The target was a DUF732 domain-containing protein from Ornithinimicrobium: MNQAAVDQVAESSAAPLPADDAAVTTVAGSPEERYLASVRRMAAAEGKPDEQLLFIGNDVCTKLDEGTTIGELALRAQTVEGTDEQELAASQIVVAIYTLCPEQLPALAEFTEEQAAEQTN

The starting binder was a nanobody, numbered sequentially along its chain: EVQLQASGGGLVQAGGSLRLSCAASRSFFFILIAGWYRQAPGKQRELVASITIEGRTNYPDSVKGRFAISRDNAENTVYLQMNSLKPEDTAVYYCNTYSFTGKSFWGQGTQVTVSS

In silico complex, binder last:
Amino acid sequence: MNQAAVDQVAESSAAPLPADDAAVTTVAGSPEERYLASVRRMAAAEGKPDEQLLFIGNDVCTKLDEGTTIGELALRAQTVEGTDEQELAASQIVVAIYTLCPEQLPALAEFTEEQAAEQTN
Amino acid sequence: EVQLQASGGGLVQAGGSLRLSCAASRSFFFILIAGWYRQAPGKQRELVASITIEGRTNYPDSVKGRFAISRDNAENTVYLQMNSLKPEDTAVYYCNTYSFTGKSFWGQGTQVTVSS
Repeated sequence: MNQAAVDQVAESSAAPLPADDAAVTTVAGSPEERYLASVRRMAAAEGKPDEQLLFIGNDVCTKLDEGTTIGELALRAQTVEGTDEQELAASQIVVAIYTLCPEQLPALAEFTEEQAAEQTN
Repeated sequence: EVQLQASGGGLVQAGGSLRLSCAASRSFFFILIAGWYRQAPGKQRELVASITIEGRTNYPDSVKGRFAISRDNAENTVYLQMNSLKPEDTAVYYCNTYSFTGKSFWGQGTQVTVSS
């Protein structure tokens, strides 16, 4: 499933799908809209303002651009207290990469492959 | 805690198809890797499909071209489409996920039986 669609003209150019597939237009949106929609599925996001959630997502992208590794972010998420809060922190990292800074997707893929190799052993 | 519910198993004739589902009790957005394993009586459990959060898949030669894994993060579900089934595919199938938080979760098995 690909969440990181780069469709910056979705509203100005009608969706190419048949008319009875209008649900596709509901998945279109700016990177920030897609980020928020995904992150708000986490229980701990309830009650937090959009600006707070976006600040964290943008901060993830800034840290990665400045050289923080995905592994370091994963370790920080693991120290968050509370299961719901930990899951939100992890989701904000992953979703930010998919939506706000997709240029970091190769780094996420490399991290994931390293984790996959450990799981099969 | 994430809980995984595997379903979709059953009895099918050789050459047939089944689609397994693995639904998570919580959002999948922190799941880095999802996979399906199978175990036949007297055999070791083996990986039959894995998918990363990026959508990269991996299959052993025994199922490549016949099985397809996919994930739907909005539905918190991982699927295994099994086509061209053979009696050798008879096993209990288990789903597994590995999260960004370093935790691994296993579903209960679902039985797949392929008759000749």

Every structure and every effect on binding described here was computed, not measured.

Per the model, the binder edit I53V probably did not alter affinity for the target. In CDR2, I53 had rested against target Y98 and formed a backbone hydrogen bond with it. The shorter valine lost these contacts but met target L108, an exchange that may have been roughly even. The starting design remained the baseline.

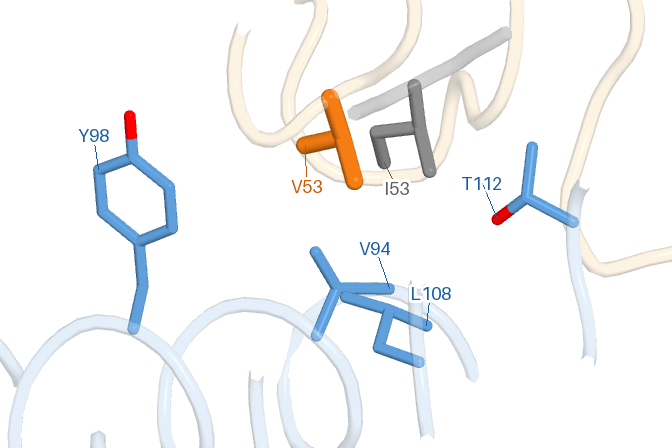
I53V is shown with target V94, Y98, L108 and T112, the old side chain in gray, the new one in orange and the target's residues in blue. Here and below, any dashes link polar atoms that lie close in one sampled model; a bond that most other predictions lack is treated as absent in the text.

For L32N, the prediction was reduced binding. L32, in CDR1, had lain against the ring of target F111, and the asparagine mutant could not be placed reliably on the target. Asparagine is close to leucine in size but polar, which suggested that this contact depended on a nonpolar surface. Leucine was retained.

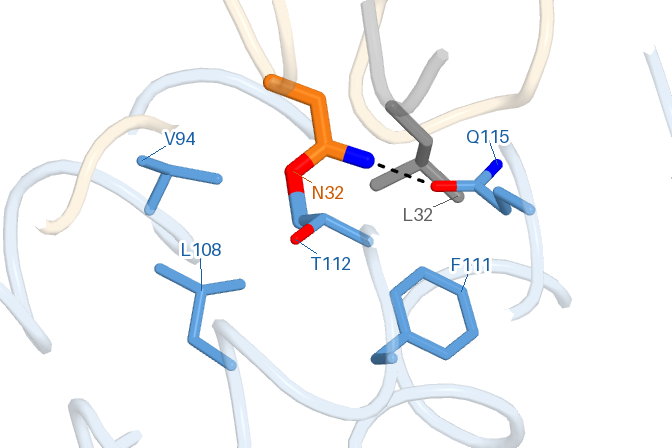
L32N is shown with target V94, L108, F111, T112 and Q115.

Calculations indicated that S104Y was neutral toward complex formation. The CDR3 serine had only grazed target Q119, whereas tyrosine packed against it, and the binder shifted on the target. The fuller contact with this flexible polar side chain brought no evident advantage, and the edit was not adopted.

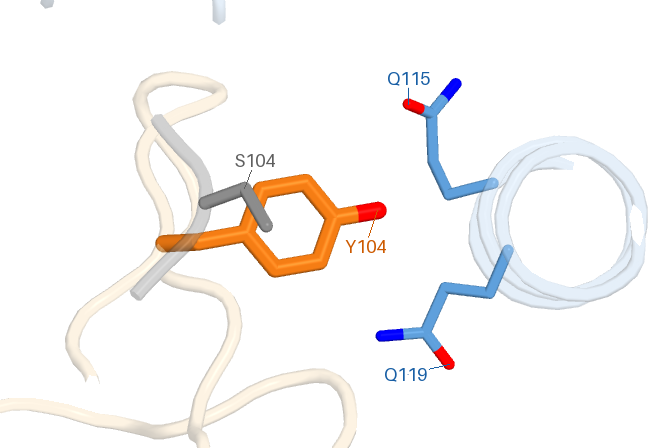
S104Y is shown beside target Q115 and Q119.

The double mutant F30S/T101L probably had higher affinity, according to the model, and became the baseline. In CDR1, F30 had contacted target M42, E87 and A90, of which serine kept only A90. In CDR3, leucine preserved the threonine's backbone hydrogen bond to target Q78 and its contact with Q86, while adding packing against A77, Q78 and A90. A larger nonpolar side chain plausibly covered these helical alanines better, but neither edit was tested alone, so neither could be given the credit.

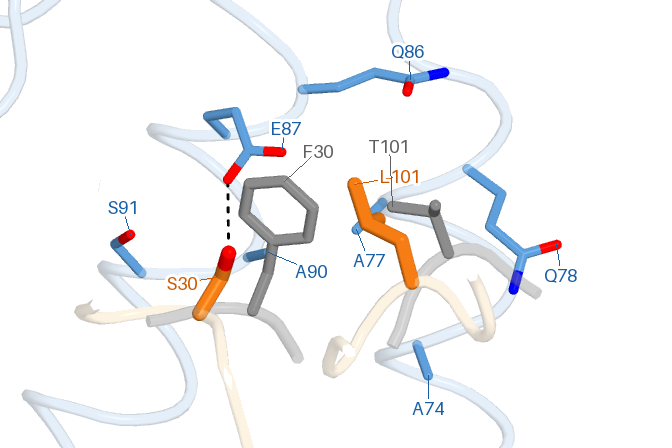
F30S/T101L is shown with target A77, Q78, Q86, E87 and A90.

F29W was predicted to make no appreciable difference to binding. In the new baseline, F29 of CDR1 lay among target S38, R41, M42 and V95. Tryptophan kept V95 and reached target Y98, but gave up the others; the binder also moved, and its S30 lost touch with target A90. The larger ring appeared to redistribute contacts without improving on them, and phenylalanine stayed.

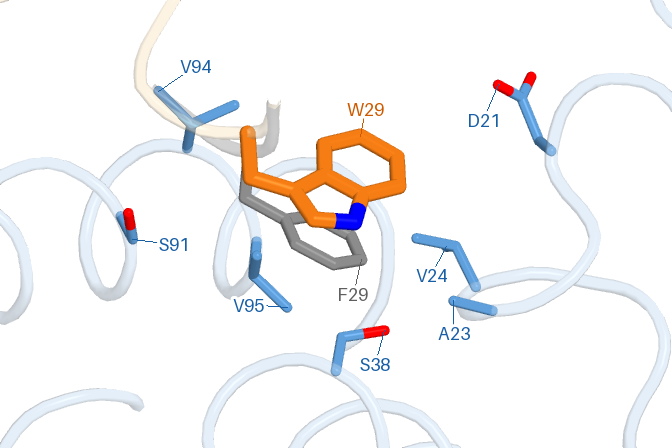
F29W is shown with nearby target residues, including S38, S91, V94 and V95.

In the calculations, L32A strongly disfavored complex formation and was rejected. With the leucine that had met target F111 cut back to a methyl group, no dependable bound arrangement emerged. Taken with L32N, this suggested that nonpolar character was not enough at position 32, and that the side chain also needed the reach to meet the ring.

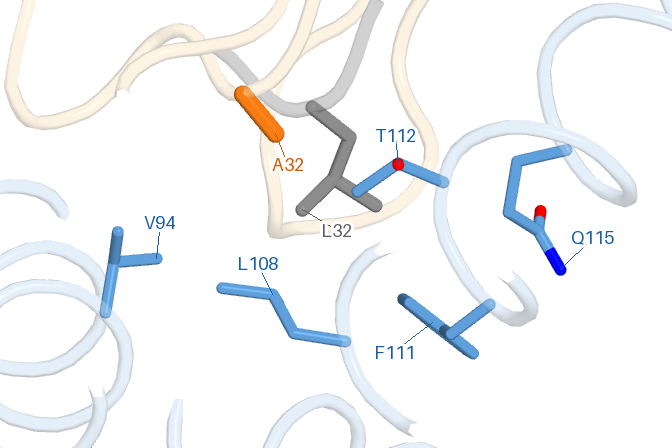
L32A is shown with target F111 and its neighbors V94, L108, T112 and Q115.

The model suggested that G55A left affinity about where it was. Neither glycine nor alanine at this CDR2 position made a lasting contact with the target, although the binder settled somewhat differently. The loop seemed to tolerate a methyl group without profiting from it, and the baseline was unchanged.

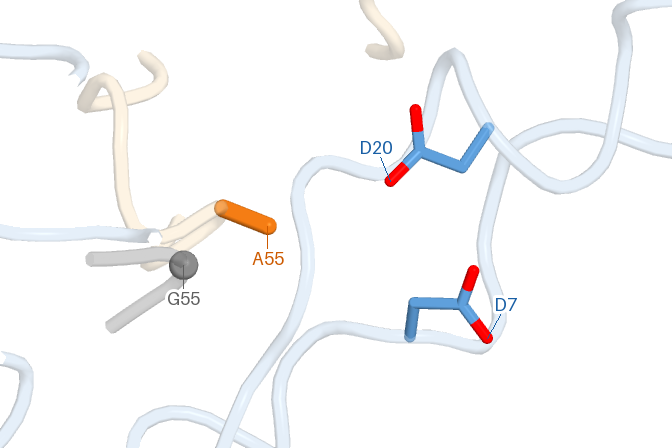
G55A is shown with target D7 and D20.

For F100D, the prediction was greatly reduced binding. F100, in CDR3, had occupied a hydrophobic patch formed by target I70, A74, A90, I93, V94 and F111. The aspartate mutant had no convincing placement and was discarded. A carboxylate at this site would presumably have had to shed its water with no charged partner to compensate, while the packing of the ring was lost.

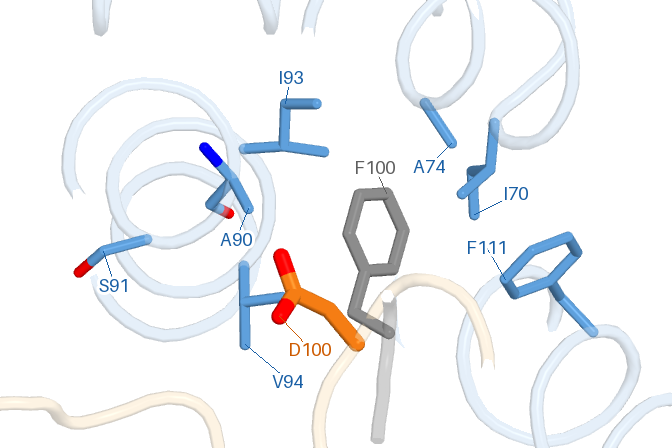
F100D is shown among target I70, A74, A90, I93, V94 and F111.

Calculations indicated that F100Y strongly disfavored complex formation as well. Tyrosine adds only a hydroxyl to the ring that had filled the patch, yet the way the mutant sat on the target became uncertain. The likely inference was that the site had little room beyond the ring, or no partner for a buried polar group. The baseline kept F100.

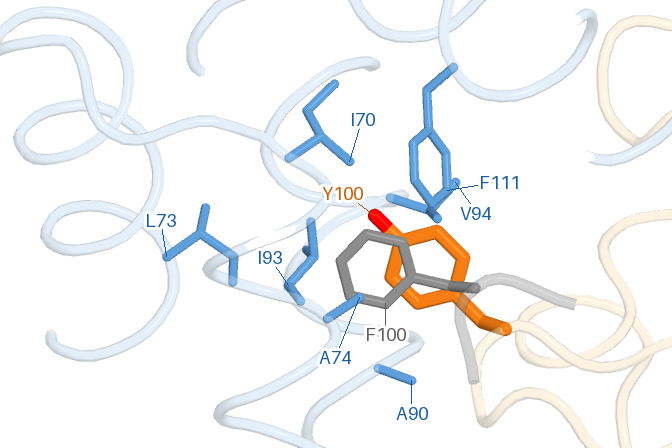
F100Y is shown among target I70, L73, A74, I93, V94 and F111.

Per the model, L32F/I53L probably lowered affinity by a wide margin, and it was not carried forward. In the baseline, L32 met target F111, while I53 packed against target V94 and Y98 and made a backbone hydrogen bond to the latter. The mutant gave no trustworthy complex. Both replacements were hydrophobic, which pointed to a problem of size or shape, though the loss could not be assigned to either edit.

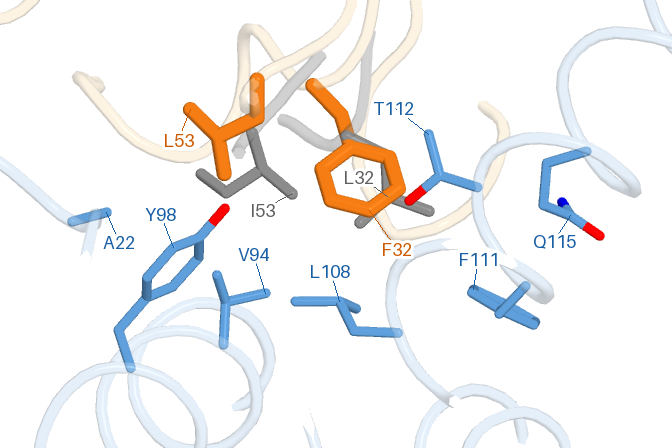
L32F/I53L is shown with target V94, Y98, L108, F111 and T112.

F100L was predicted to enhance binding and was taken into the baseline. Leucine kept the contacts with target A74, A90, I93 and F111 but no longer reached I70 or V94, so the contacts alone did not explain the gain. One reading, consistent with the aspartate and tyrosine mutants, was that the patch required a nonpolar occupant and accommodated a compact branched one more easily than a rigid ring.

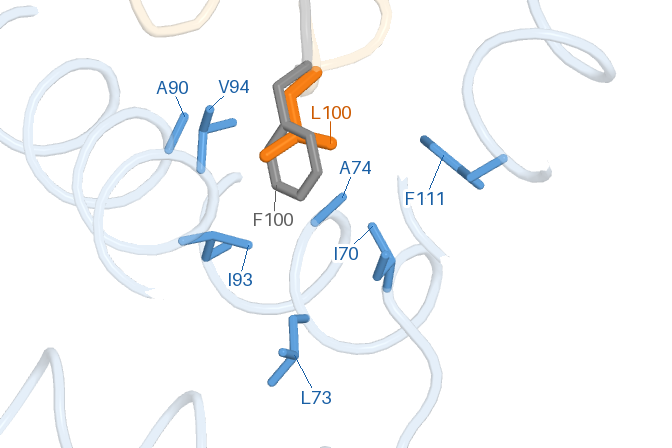
F100L is shown with target I70, A74, A90, I93, V94 and F111.

By calculation, S104G strongly disfavored complex formation. Neither this baseline's serine nor the glycine held a steady contact with the target, and the mutant even gained a hydrogen bond from binder E54 to target T112. The contacts therefore offered no explanation. Since tyrosine had been tolerated here earlier, glycine may have made the base of CDR3 too flexible. Serine was kept.

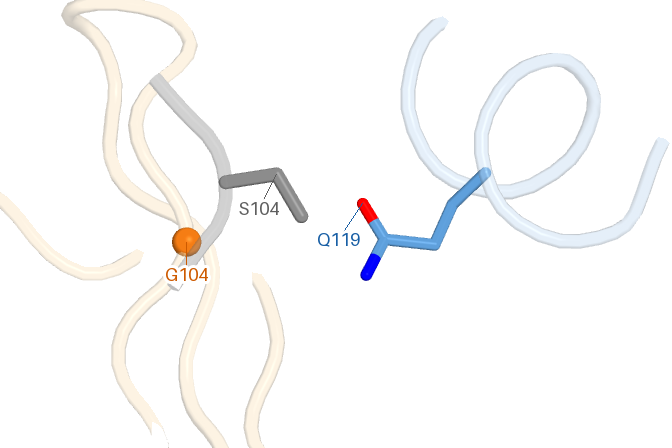
S104G is shown beside target Q119.

According to the model, R56M probably lowered affinity. The CDR2 arginine had formed a salt bridge with target E113, which methionine only brushed. Methionine is also long but carries no charge, so the loss of the ion pair was the likely cause. R56 remained in the baseline.

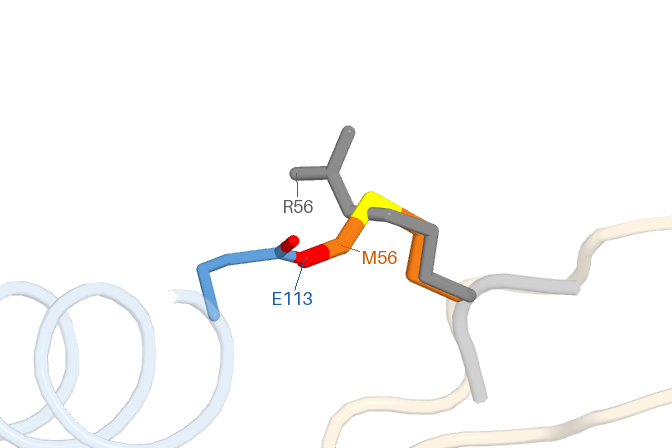
R56M is shown beside target E113.

For L100I, the prediction was essentially unchanged binding. Isoleucine held on to target A90 and I93 but lost A74 and F111, and the binder shifted. The patch apparently accepted either aliphatic isomer, in keeping with a preference for nonpolar side chains of moderate size. With no gain from the exchange, leucine stayed.

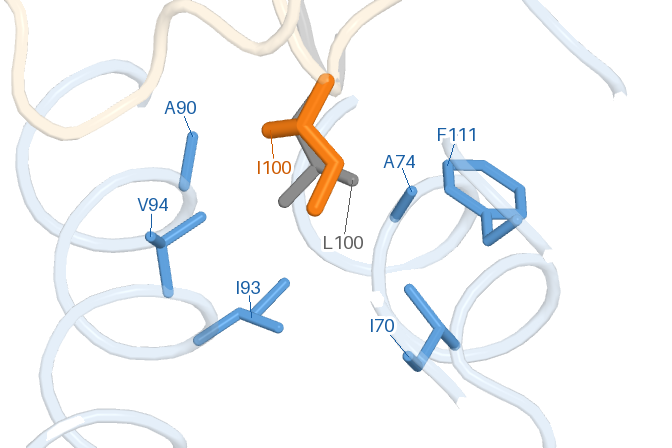
L100I is shown among target A74, A90, I93 and F111.

Calculations indicated that R26Y was neutral toward complex formation, and it was not adopted. In CDR1, R26 had formed salt bridges with target D84 and E87 and had also packed against E87, whereas tyrosine made no persistent contact. Unlike the pairing at binder R56, these seemed dispensable, perhaps because ion pairs near solvent often yield little more than they cost in lost hydration and mobility.

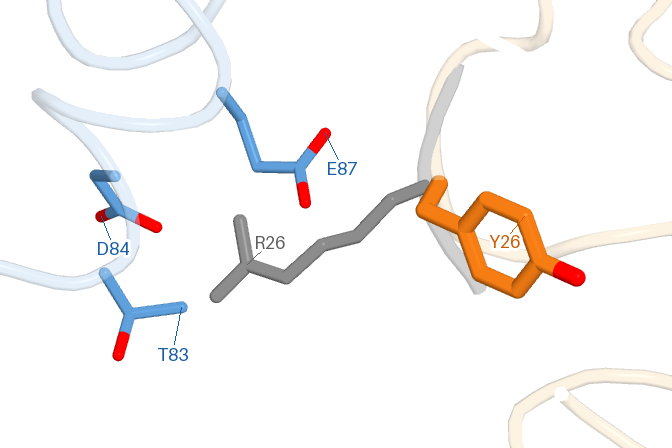
R26Y is shown with target T83, D84 and E87.

The double mutant L32Q/L100P probably had much lower affinity, by the model's estimate, and was set aside. Both leucines had touched target F111, with L100 also covering A74, A90 and I93, and the mutant could not be positioned with any certainty. Glutamine brought a polar amide to a nonpolar contact, while proline shortened the reach of position 100 and constrained the backbone. Either edit, or both, could have been responsible.

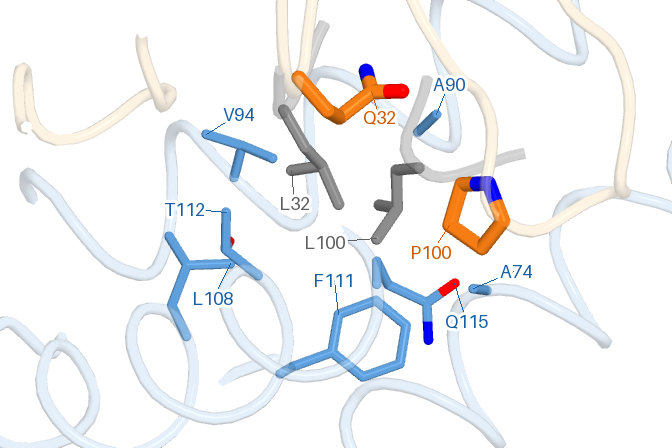
L32Q/L100P is laid onto the baseline's pose, with target A74, A90, V94, L108 and F111.

E54T was predicted to enhance binding, and the mutant became the baseline. Glutamate and threonine at this CDR2 position both lay against target A109, so no new partner there accounted for the gain. A short, uncharged side chain may have been easier to bury against alanine, or may have eased repulsion from a helix that also carried target E113.

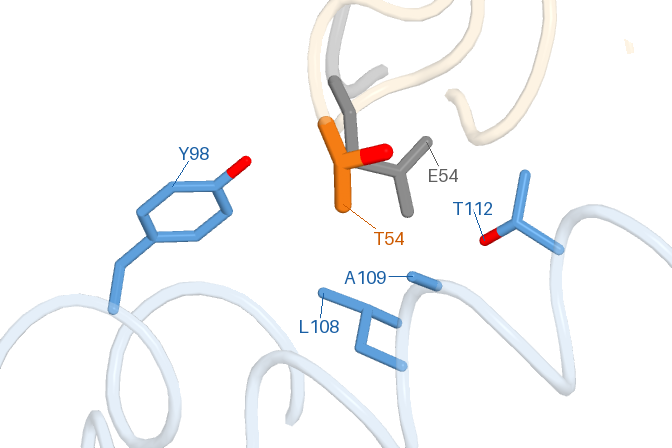
E54T is shown with target Y98, L108, A109 and T112.

The best design overall, F30S/E54T/F100L/T101L, was predicted to bind far better than the starting nanobody, through a confidently modelled interface: EVQLQASGGGLVQAGGSLRLSCAASRSFFSILIAGWYRQAPGKQRELVASITITGRTNYPDSVKGRFAISRDNAENTVYLQMNSLKPEDTAVYYCNTYSLLGKSFWGQGTQVTVSS

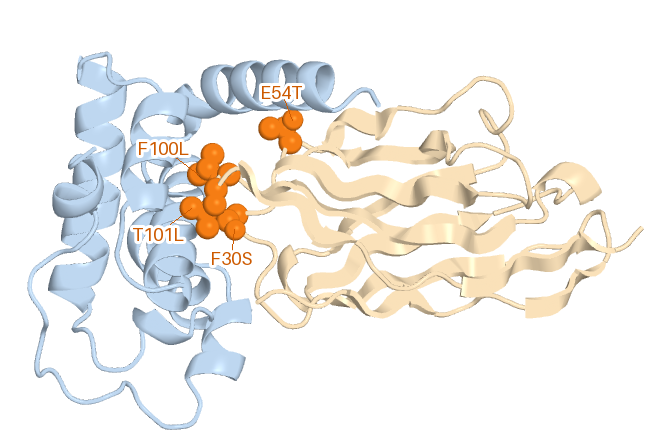
The whole final complex is shown with the target in pale blue, the binder in pale orange and the side chains that differ from the start as orange spheres.

The predictions favored a binder that laid well-fitted aliphatic side chains across the target's helices, with binder positions 32 and 100 appearing to carry the interface. Position 32 did best with leucine against target F111. Position 100 did best with leucine, or comparably isoleucine, on the patch around target A90 and I93. Beside it, binder L101 spread over target A77, Q78, Q86, E87 and A90, and was favored together with a small serine at position 30. In CDR2, the predictions favored a positive charge at position 56 opposite target E113 and threonine over glutamate at 54, with either isoleucine or valine acceptable at 53.

The same predictions argued against polar or charged groups at binder position 100, even a lone hydroxyl, and against a polar or very small residue at 32. They also disfavored methionine at 56, glycine at 104, and the combinations L32F/I53L and L32Q/L100P. Larger or newly introduced aromatic rings at 26, 29 and 104 were tolerated but brought no predicted gain, so fit at the hydrophobic center appeared to matter more than added bulk around it.